# Nanobody replacements against ribosomal protein bS6

The surface covered by this nanobody is formed mostly by β-strands of the small ribosomal subunit protein bS6 from Spirochaetota. It displays a mixture of hydrophobic and charged side chains.

Target sequence: MRTYEFVSIFNTKEDNYAVGLKAVKELLQKHGVEISSEEDMSDRQLAYPVKKEERGHYHLFVIKAAPESLVKIDEDLKLTPSVLKYLFVKQEK

Starting nanobody: QLQLVESGGGLVQAGGSMRLSCAASRNIAFELVGWHRQAPGKQRELVAKIRDGKTTDADSVKGRFTISRDNTKNTVYLQMNSLKVEDTAVYYCAAFIFDKLKRYWGQGTQVTVSS

Computed backbone of the complex, before any changes:
């Protein structure tokens, strides 16, 4: 088990942030990931369009997960329509 | 490569005030900056954050702590008033850099509130 900071960027239109956030949390639970904390990082103009969207809503998770679970989560995130972009960063402390 | 250095911690009597400073090695005027704290045996928790002049504070410190920013000095402050013994913790400055999708942490400064 390793600790990661996991950033998800959601579509800002309609209820995509709420729907996407729920879907991501279900994905994490499905793969046995513990969510240590989470934080709404607000919406922001993207430096470049992602999936034709010019804005994204950022959300930061601190998670504990097995490295092999991240592969499966990555596959599921690619199939989650409300998620524009995401990144896992291993926490060193 | 962003470096954050906290200062201003120390020993203070309950009911007192203290101001923490977080100096950044680069311009962070447009980034989300927050103060977090970790008491012994507890999880690290957000206490206050600031972005574009909008501030949010945690319920645990509601109305007692104020975050502010001086962009000319690349410095973010936490003014702590009406301090309580339960505010004793290591306080960390953190900055989330949107273009890098990464949060950077300082090394922390100890705040000890004595009765």
């Amino acid at each position: 088990m390793r600790t990661y900071e996991f950033v998800s960027i959601f579509n800002t239109k309609e209820d995509n942030y709420a729907v996407g956030l729920k879907a991501v949390k279900e994905l994490l639970q499905k793969h046995g990931v513990e969510i240590s904390s989470e934080e709404d990082m607000s919406d922001r103009q993207l430096a470049y369009p992602v999936k034709k969207e010019e804005r994204g809503h950022y959300h930061l998770f601190v998670i504990k997960a097995a490295p092999e679970s991240l592969v499966k989560i990555d596959e599921d995130l690619k199939l989650t329509p409300s998620v524009l972009k995401y990144l896992f960063v291993k926490q060193e402390k | 490569q962003l470096q954050l250095v906290e200062s201003g911690g120390g020993l203070v009597q309950a009911g007192g005030s203290m101001r923490l400073s977080c100096a950044a090695s680069r311009n962070i005027a447009f980034e989300l900056v927050g103060w977090h704290r970790q008491a012994p045996g507890k999880q690290r928790e957000l206490v206050a954050k600031i972005r574009d002049g909008k501030t949010t504070d945690a319920d645990s410190v509601k109305g007692r702590f104020t975050i502010s920013r001086d962009n000319t000095k690349n410095t973010v402050y936490l003014q702590m008033n009406s301090l309580k013994v339960e505010d004793t913790a290591v306080y960390y400055c953190a900055a989330f850099i949107f273009d890098k999708l990464k949060r950077y942490w300082g090394q922390g400064t100890q705040v000890t509130v004595s009765s």

However plausible, the structures and binding effects described here are computed predictions and have not been measured. Each variant is made from, and compared with, the best design so far, called the reference. Numbering runs sequentially along each chain rather than following an antibody scheme.

## F98M and L101W

What happens when CDR3 takes both F98M and L101W?

The variant scores far below the starting design. Originally, binder F98 rests against target R44 and Y58, and binder L101 against target Y58 and L87. The new complex cannot be modelled reliably, and this pair alone does not show which replacement does the harm.

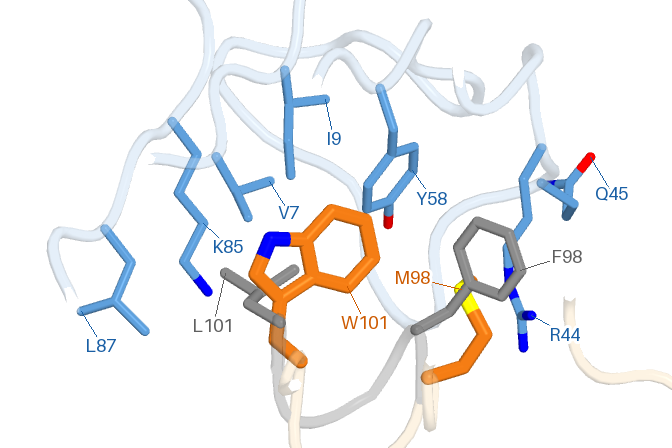
F98M and L101W are overlaid on the reference pose near target R44, Y58 and L87, with old side chains gray, new ones orange and target residues blue. The close-ups each come from a single predicted structure, whose polar contacts are dashed; the description keeps to bonds found in a majority of the models.

## L101W

How does L101W fare alone?

It gives a poorer predicted binder, though the drop is smaller than with the pair. Tryptophan may be too bulky for leucine's place beside target Y58 and L87, but its own position is uncertain.

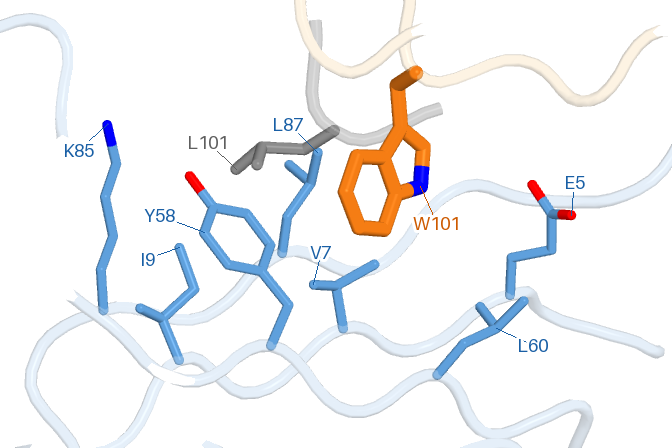
L101W is shown with target V7, Y58 and L87.

## A29D

Does A29D in CDR1 make a difference?

The variant scores about level with the reference, so alanine stays. Neither side chain keeps a lasting contact with the target, which probably explains why the added charge matters little.

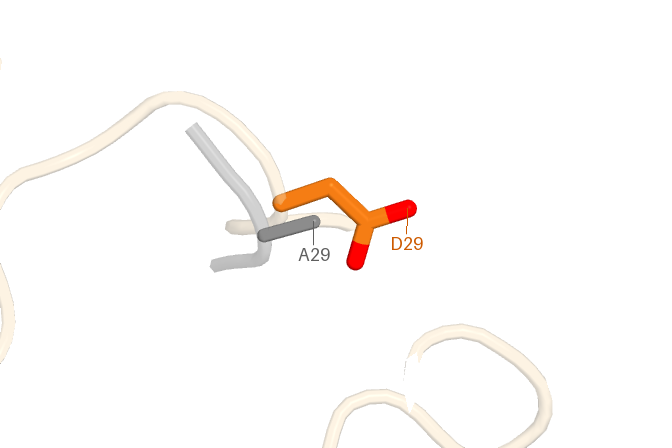
A29D is shown with no target residue near enough to draw.

## F96L

What does F96L do in CDR3?

It is predicted to weaken binding greatly. The phenylalanine lies against a hydrophobic patch made by target V7, M41 and Y58. Leucine may be too small to cover it, although there is no dependable model of the variant to confirm this.

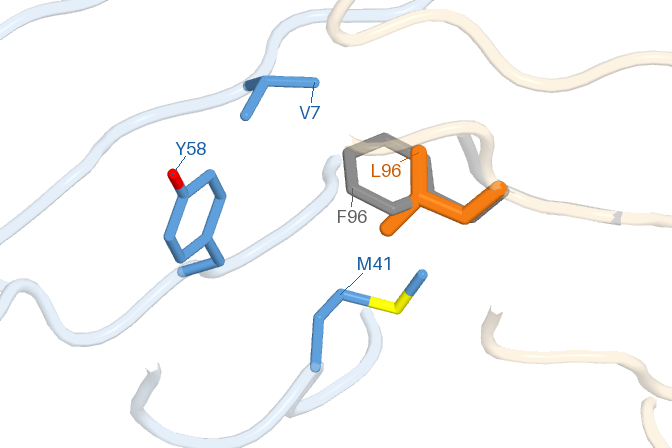
F96L is overlaid on the reference pose beside target V7, M41 and Y58.

## R51Y

How does CDR2 respond to R51Y?

The variant scores far above the starting design and becomes the reference. The arginine hydrogen-bonds to the backbone of target D43, but also brings its positive charge near target R44. Tyrosine instead leans on target S42, while binder F96 gains contact with target L60. Relief of charge repulsion, together with the new packing, is a likely explanation.

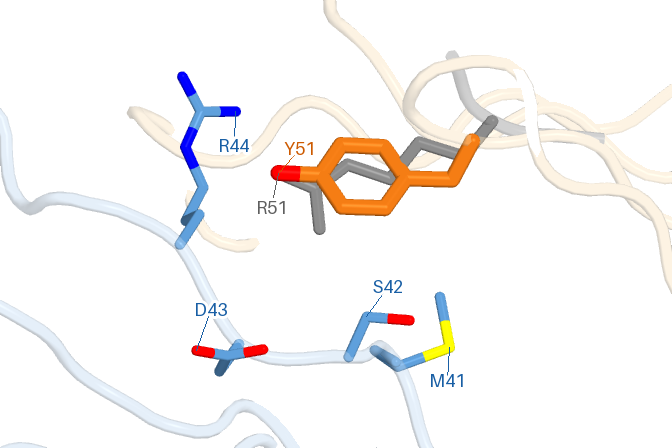
R51Y is shown with target S42, D43 and R44.

## F30W and R103N

What follows from combining F30W in CDR1 with R103N in CDR3?

The result is far inferior by the score. In the reference, the backbone of binder F30 hydrogen-bonds to target R44, while binder R103 forms salt bridges with target E5 and E39 and touches L60. Asparagine cannot supply that charge, a plausible cost, but the variant's placement is uncertain and the tryptophan may also contribute.

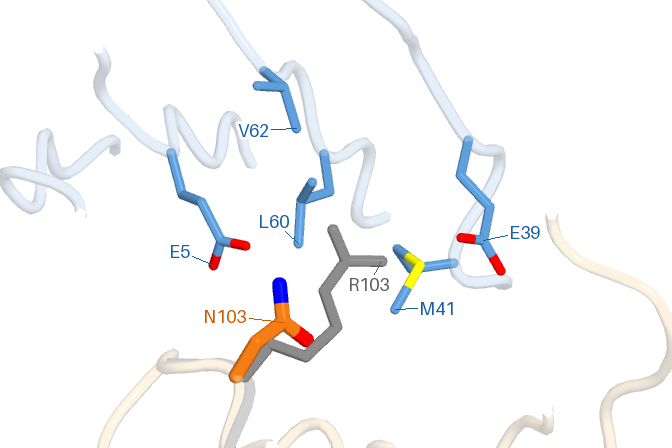
R103N is overlaid on the reference pose near target E5, E39 and L60.

## F96M

What is the effect of F96M?

It makes a much poorer predicted binder, with no trustworthy bound arrangement. The reference's ring now touches target V7, M41, Y58 and L60. Methionine is hydrophobic too, so the loss suggests that a broad, rigid shape matters here.

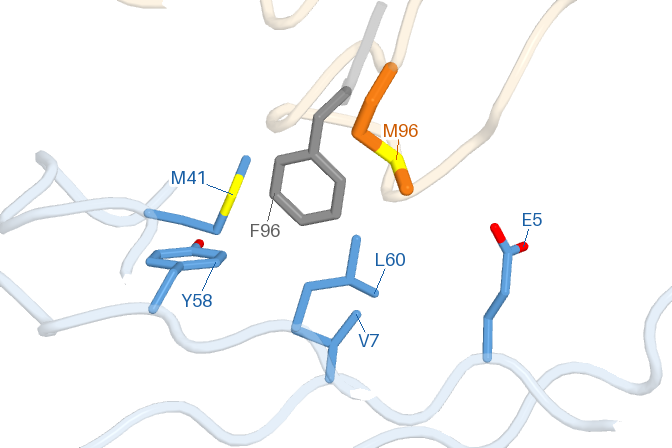
F96M is shown with target V7, M41, Y58 and L60.

## L101Q

Where does L101Q leave the design?

It scores far below the reference, whose leucine sits against target I9, Y58 and L87. Glutamine's contacts cannot be established, but a polar amide probably suits these largely nonpolar neighbours badly.

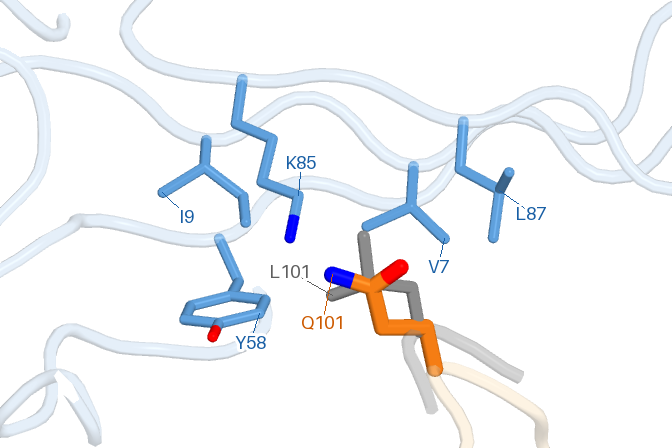
L101Q is shown with target I9, Y58 and L87.

## F98D

What comes of adding a negative charge with F98D?

The replacement is predicted to weaken binding sharply. Aspartate stays against target R44 and forms a salt bridge with it, but gives up the ring's contact with target Y58. Target R44 also loses its hydrogen bond to the binder's F30 backbone and its salt bridge with binder E31. New packing, of binder Y51 and F96 on target R44 and binder L101 on target K85, apparently does not compensate. An added salt bridge can come at the expense of existing interactions.

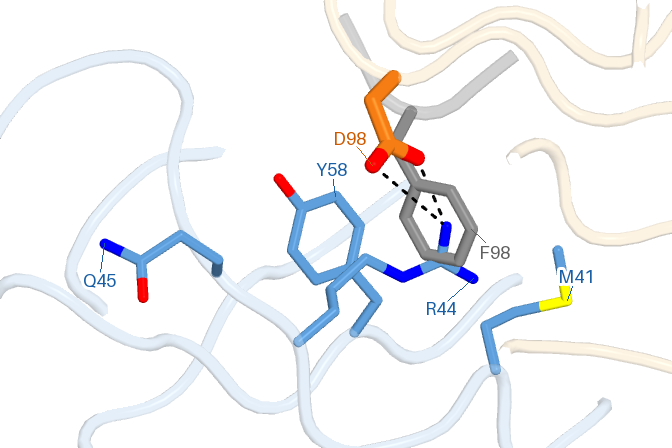
F98D is shown with target R44 and Y58.

## F96I

How does the branched side chain of F96I perform?

By the score, the variant is far inferior, and its binding geometry is unresolved. Like leucine and methionine, isoleucine seems unable to stand in for an aromatic ring over target V7, M41, Y58 and L60.

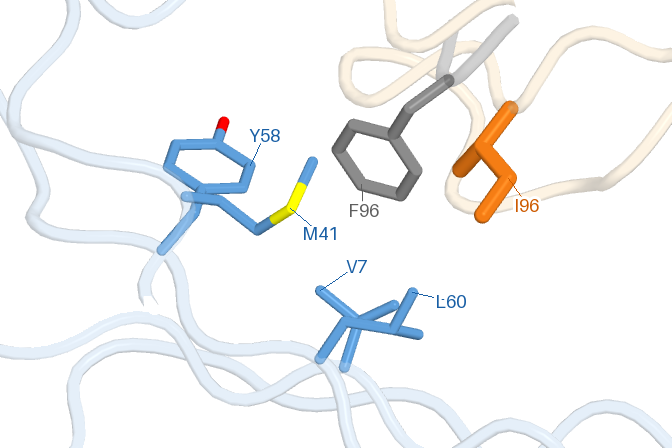
F96I is shown with target V7, M41, Y58 and L60.

## L32K

What does L32K bring to CDR1?

It yields a much poorer predicted binder. Lysine keeps leucine's contact with target M41 and adds a hydrogen bond to the backbone of target D40. However, binder K49 loses its own bond to that backbone, and binder F96 loses touch with target L60. The new lysine may be competing with K49 while crowding positive charges together.

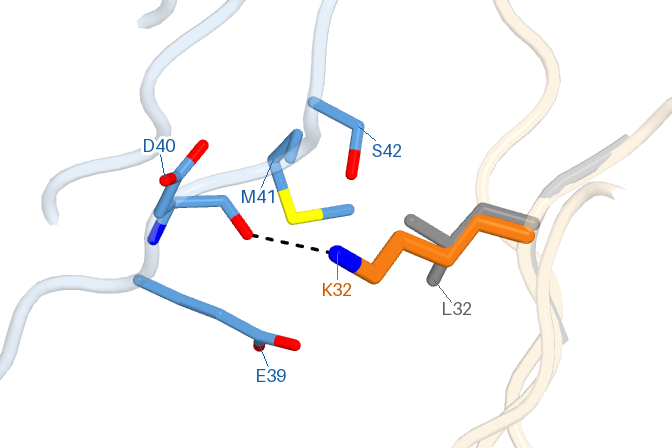
L32K is shown with target E39, D40 and M41.

## L101F

How does L101F compare with the reference?

It scores far below it. Leucine's contacts with target I9, Y58 and L87 give way to an arrangement too uncertain to interpret. As with tryptophan, a rigid ring may fit this spot awkwardly.

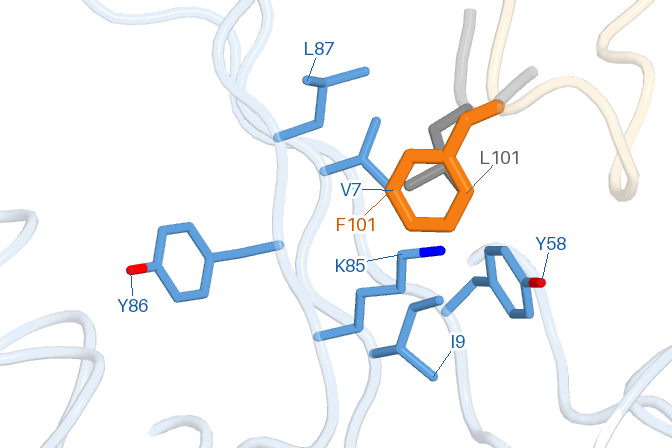
L101F is shown with target I9, Y58 and L87.

## F98M

What does F98M do by itself?

Binding is predicted to weaken greatly, and the nanobody has no well-defined placement. Flexible methionine presumably cannot reproduce the flat face that phenylalanine offers to target R44 and Y58.

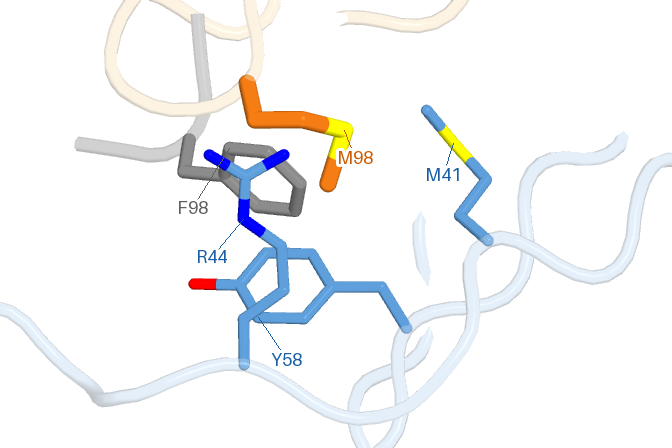
F98M is shown with target M41, R44 and Y58.

## F98Y

What changes with F98Y?

The variant is a better predicted binder and becomes the reference, carrying R51Y with it. Tyrosine preserves the packing against target R44 and Y58 and adds a hydrogen bond to the backbone of target M41. That bond, presumably made by the hydroxyl, seems to outweigh the lost contact between binder F96 and target L60.

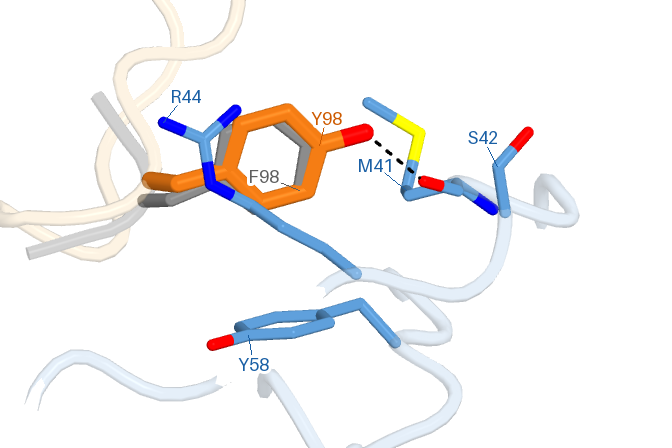
F98Y is shown with target M41, R44 and Y58.

## L101F alongside Y98

How does L101F behave now that the binder has Y98?

It is again inferior by the score, though by a smaller margin. Leucine touches target V7, Y58 and L87 in this reference, and phenylalanine keeps these while reaching I9 and K85 as well. The wider contacts do not explain the decline.

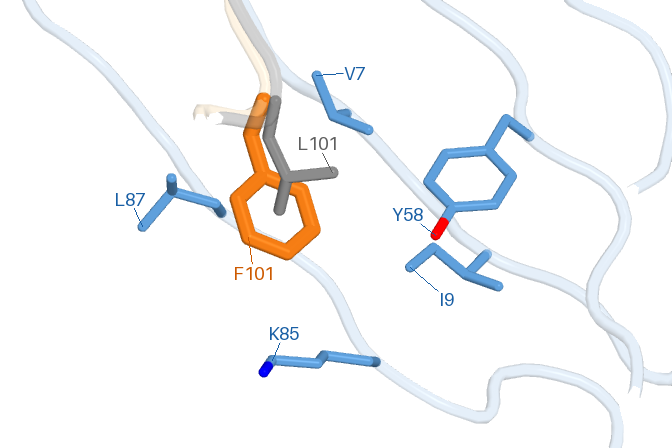
L101F is shown with target V7, I9, Y58, K85 and L87.

## T56Y and Y98F

What results from pairing T56Y in CDR2 with Y98F?

The pair scores below the reference. Binder position 56 makes no persistent target contact with either side chain. Phenylalanine at 98 still meets target R44 and Y58 but lacks the bond to the M41 backbone. That loss is the likelier cause, even though binder F96 regains target L60.

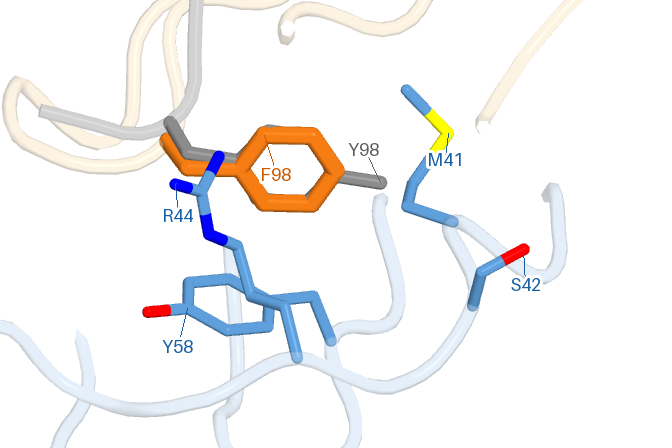
Y98F is shown with target M41, R44 and Y58.

## Y51R and Y98L

How do Y51R and Y98L act together?

They are predicted to weaken binding severely, leaving no credible model of the complex. In this reference, binder Y51 touches target S42 and bonds to the D43 backbone, while binder Y98 engages target M41, R44 and Y58. Renewed repulsion from target R44 and removal of the ring at binder position 98 could both contribute.

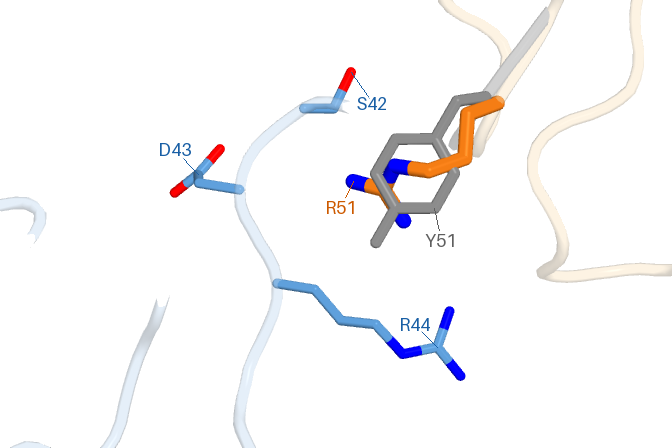
Y51R is overlaid on the reference pose beside target S42, D43 and R44.

## D57Y and L101M

What happens when D57Y in CDR2 accompanies L101M?

The variant is superior by the score, and both replacements are kept. Methionine retains leucine's contacts with target V7 and L87, leaves Y58, and reaches I9, K85 and Y86. Binder F96 also recovers target L60. Binder position 57 has no stable target contact before or after. A flexible hydrophobic chain at 101 may follow this surface well, but neither replacement is tested alone, so the gain belongs to the pair.

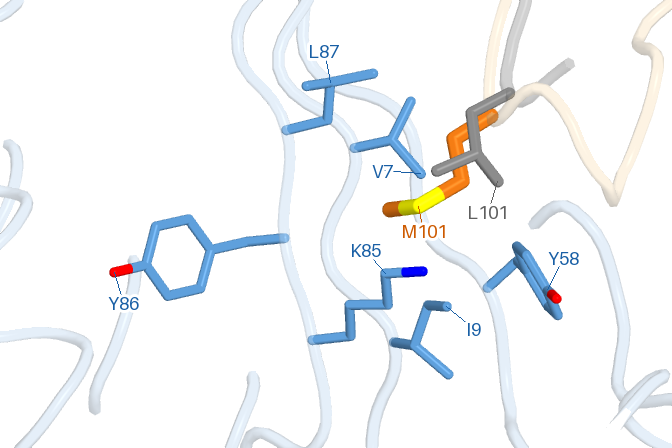
L101M is shown with target V7, I9, K85, Y86 and L87.

## The resulting design

The best design carries R51Y, D57Y, F98Y and L101M. It scores far above the starting nanobody, and its interface is modelled with confidence.

Final sequence: QLQLVESGGGLVQAGGSMRLSCAASRNIAFELVGWHRQAPGKQRELVAKIYDGKTTYADSVKGRFTISRDNTKNTVYLQMNSLKVEDTAVYYCAAFIYDKMKRYWGQGTQVTVSS

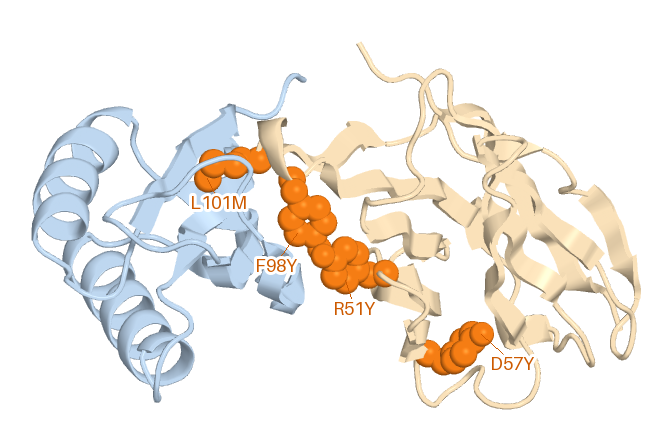
The whole final complex is shown with the target pale blue, the binder pale orange and the side chains that differ from the start as orange spheres.

## What this target wants from a binder

The predictions favor a hydrophobic CDR3 laid across the target's strands. Binder position 96 does best with phenylalanine over target V7, M41, Y58 and L60. Position 98 prefers tyrosine, which meets target R44 and Y58 and bonds to the M41 backbone. Position 101 suits a nonaromatic hydrophobic chain: leucine or, at least alongside D57Y, methionine.

Around this core, the predictions favor neutral tyrosine at binder position 51 and leucine at 32. The preferred design also retains complementary charges, with binder E31 facing target R44, binder K49 facing target E39, and binder R103 facing target E5 and E39, although no variant isolates these salt bridges.

In the binder, the predictions argue against nonaromatic side chains at 96 or 98, aromatic rings or glutamine at 101, and positive charge at 32 or 51.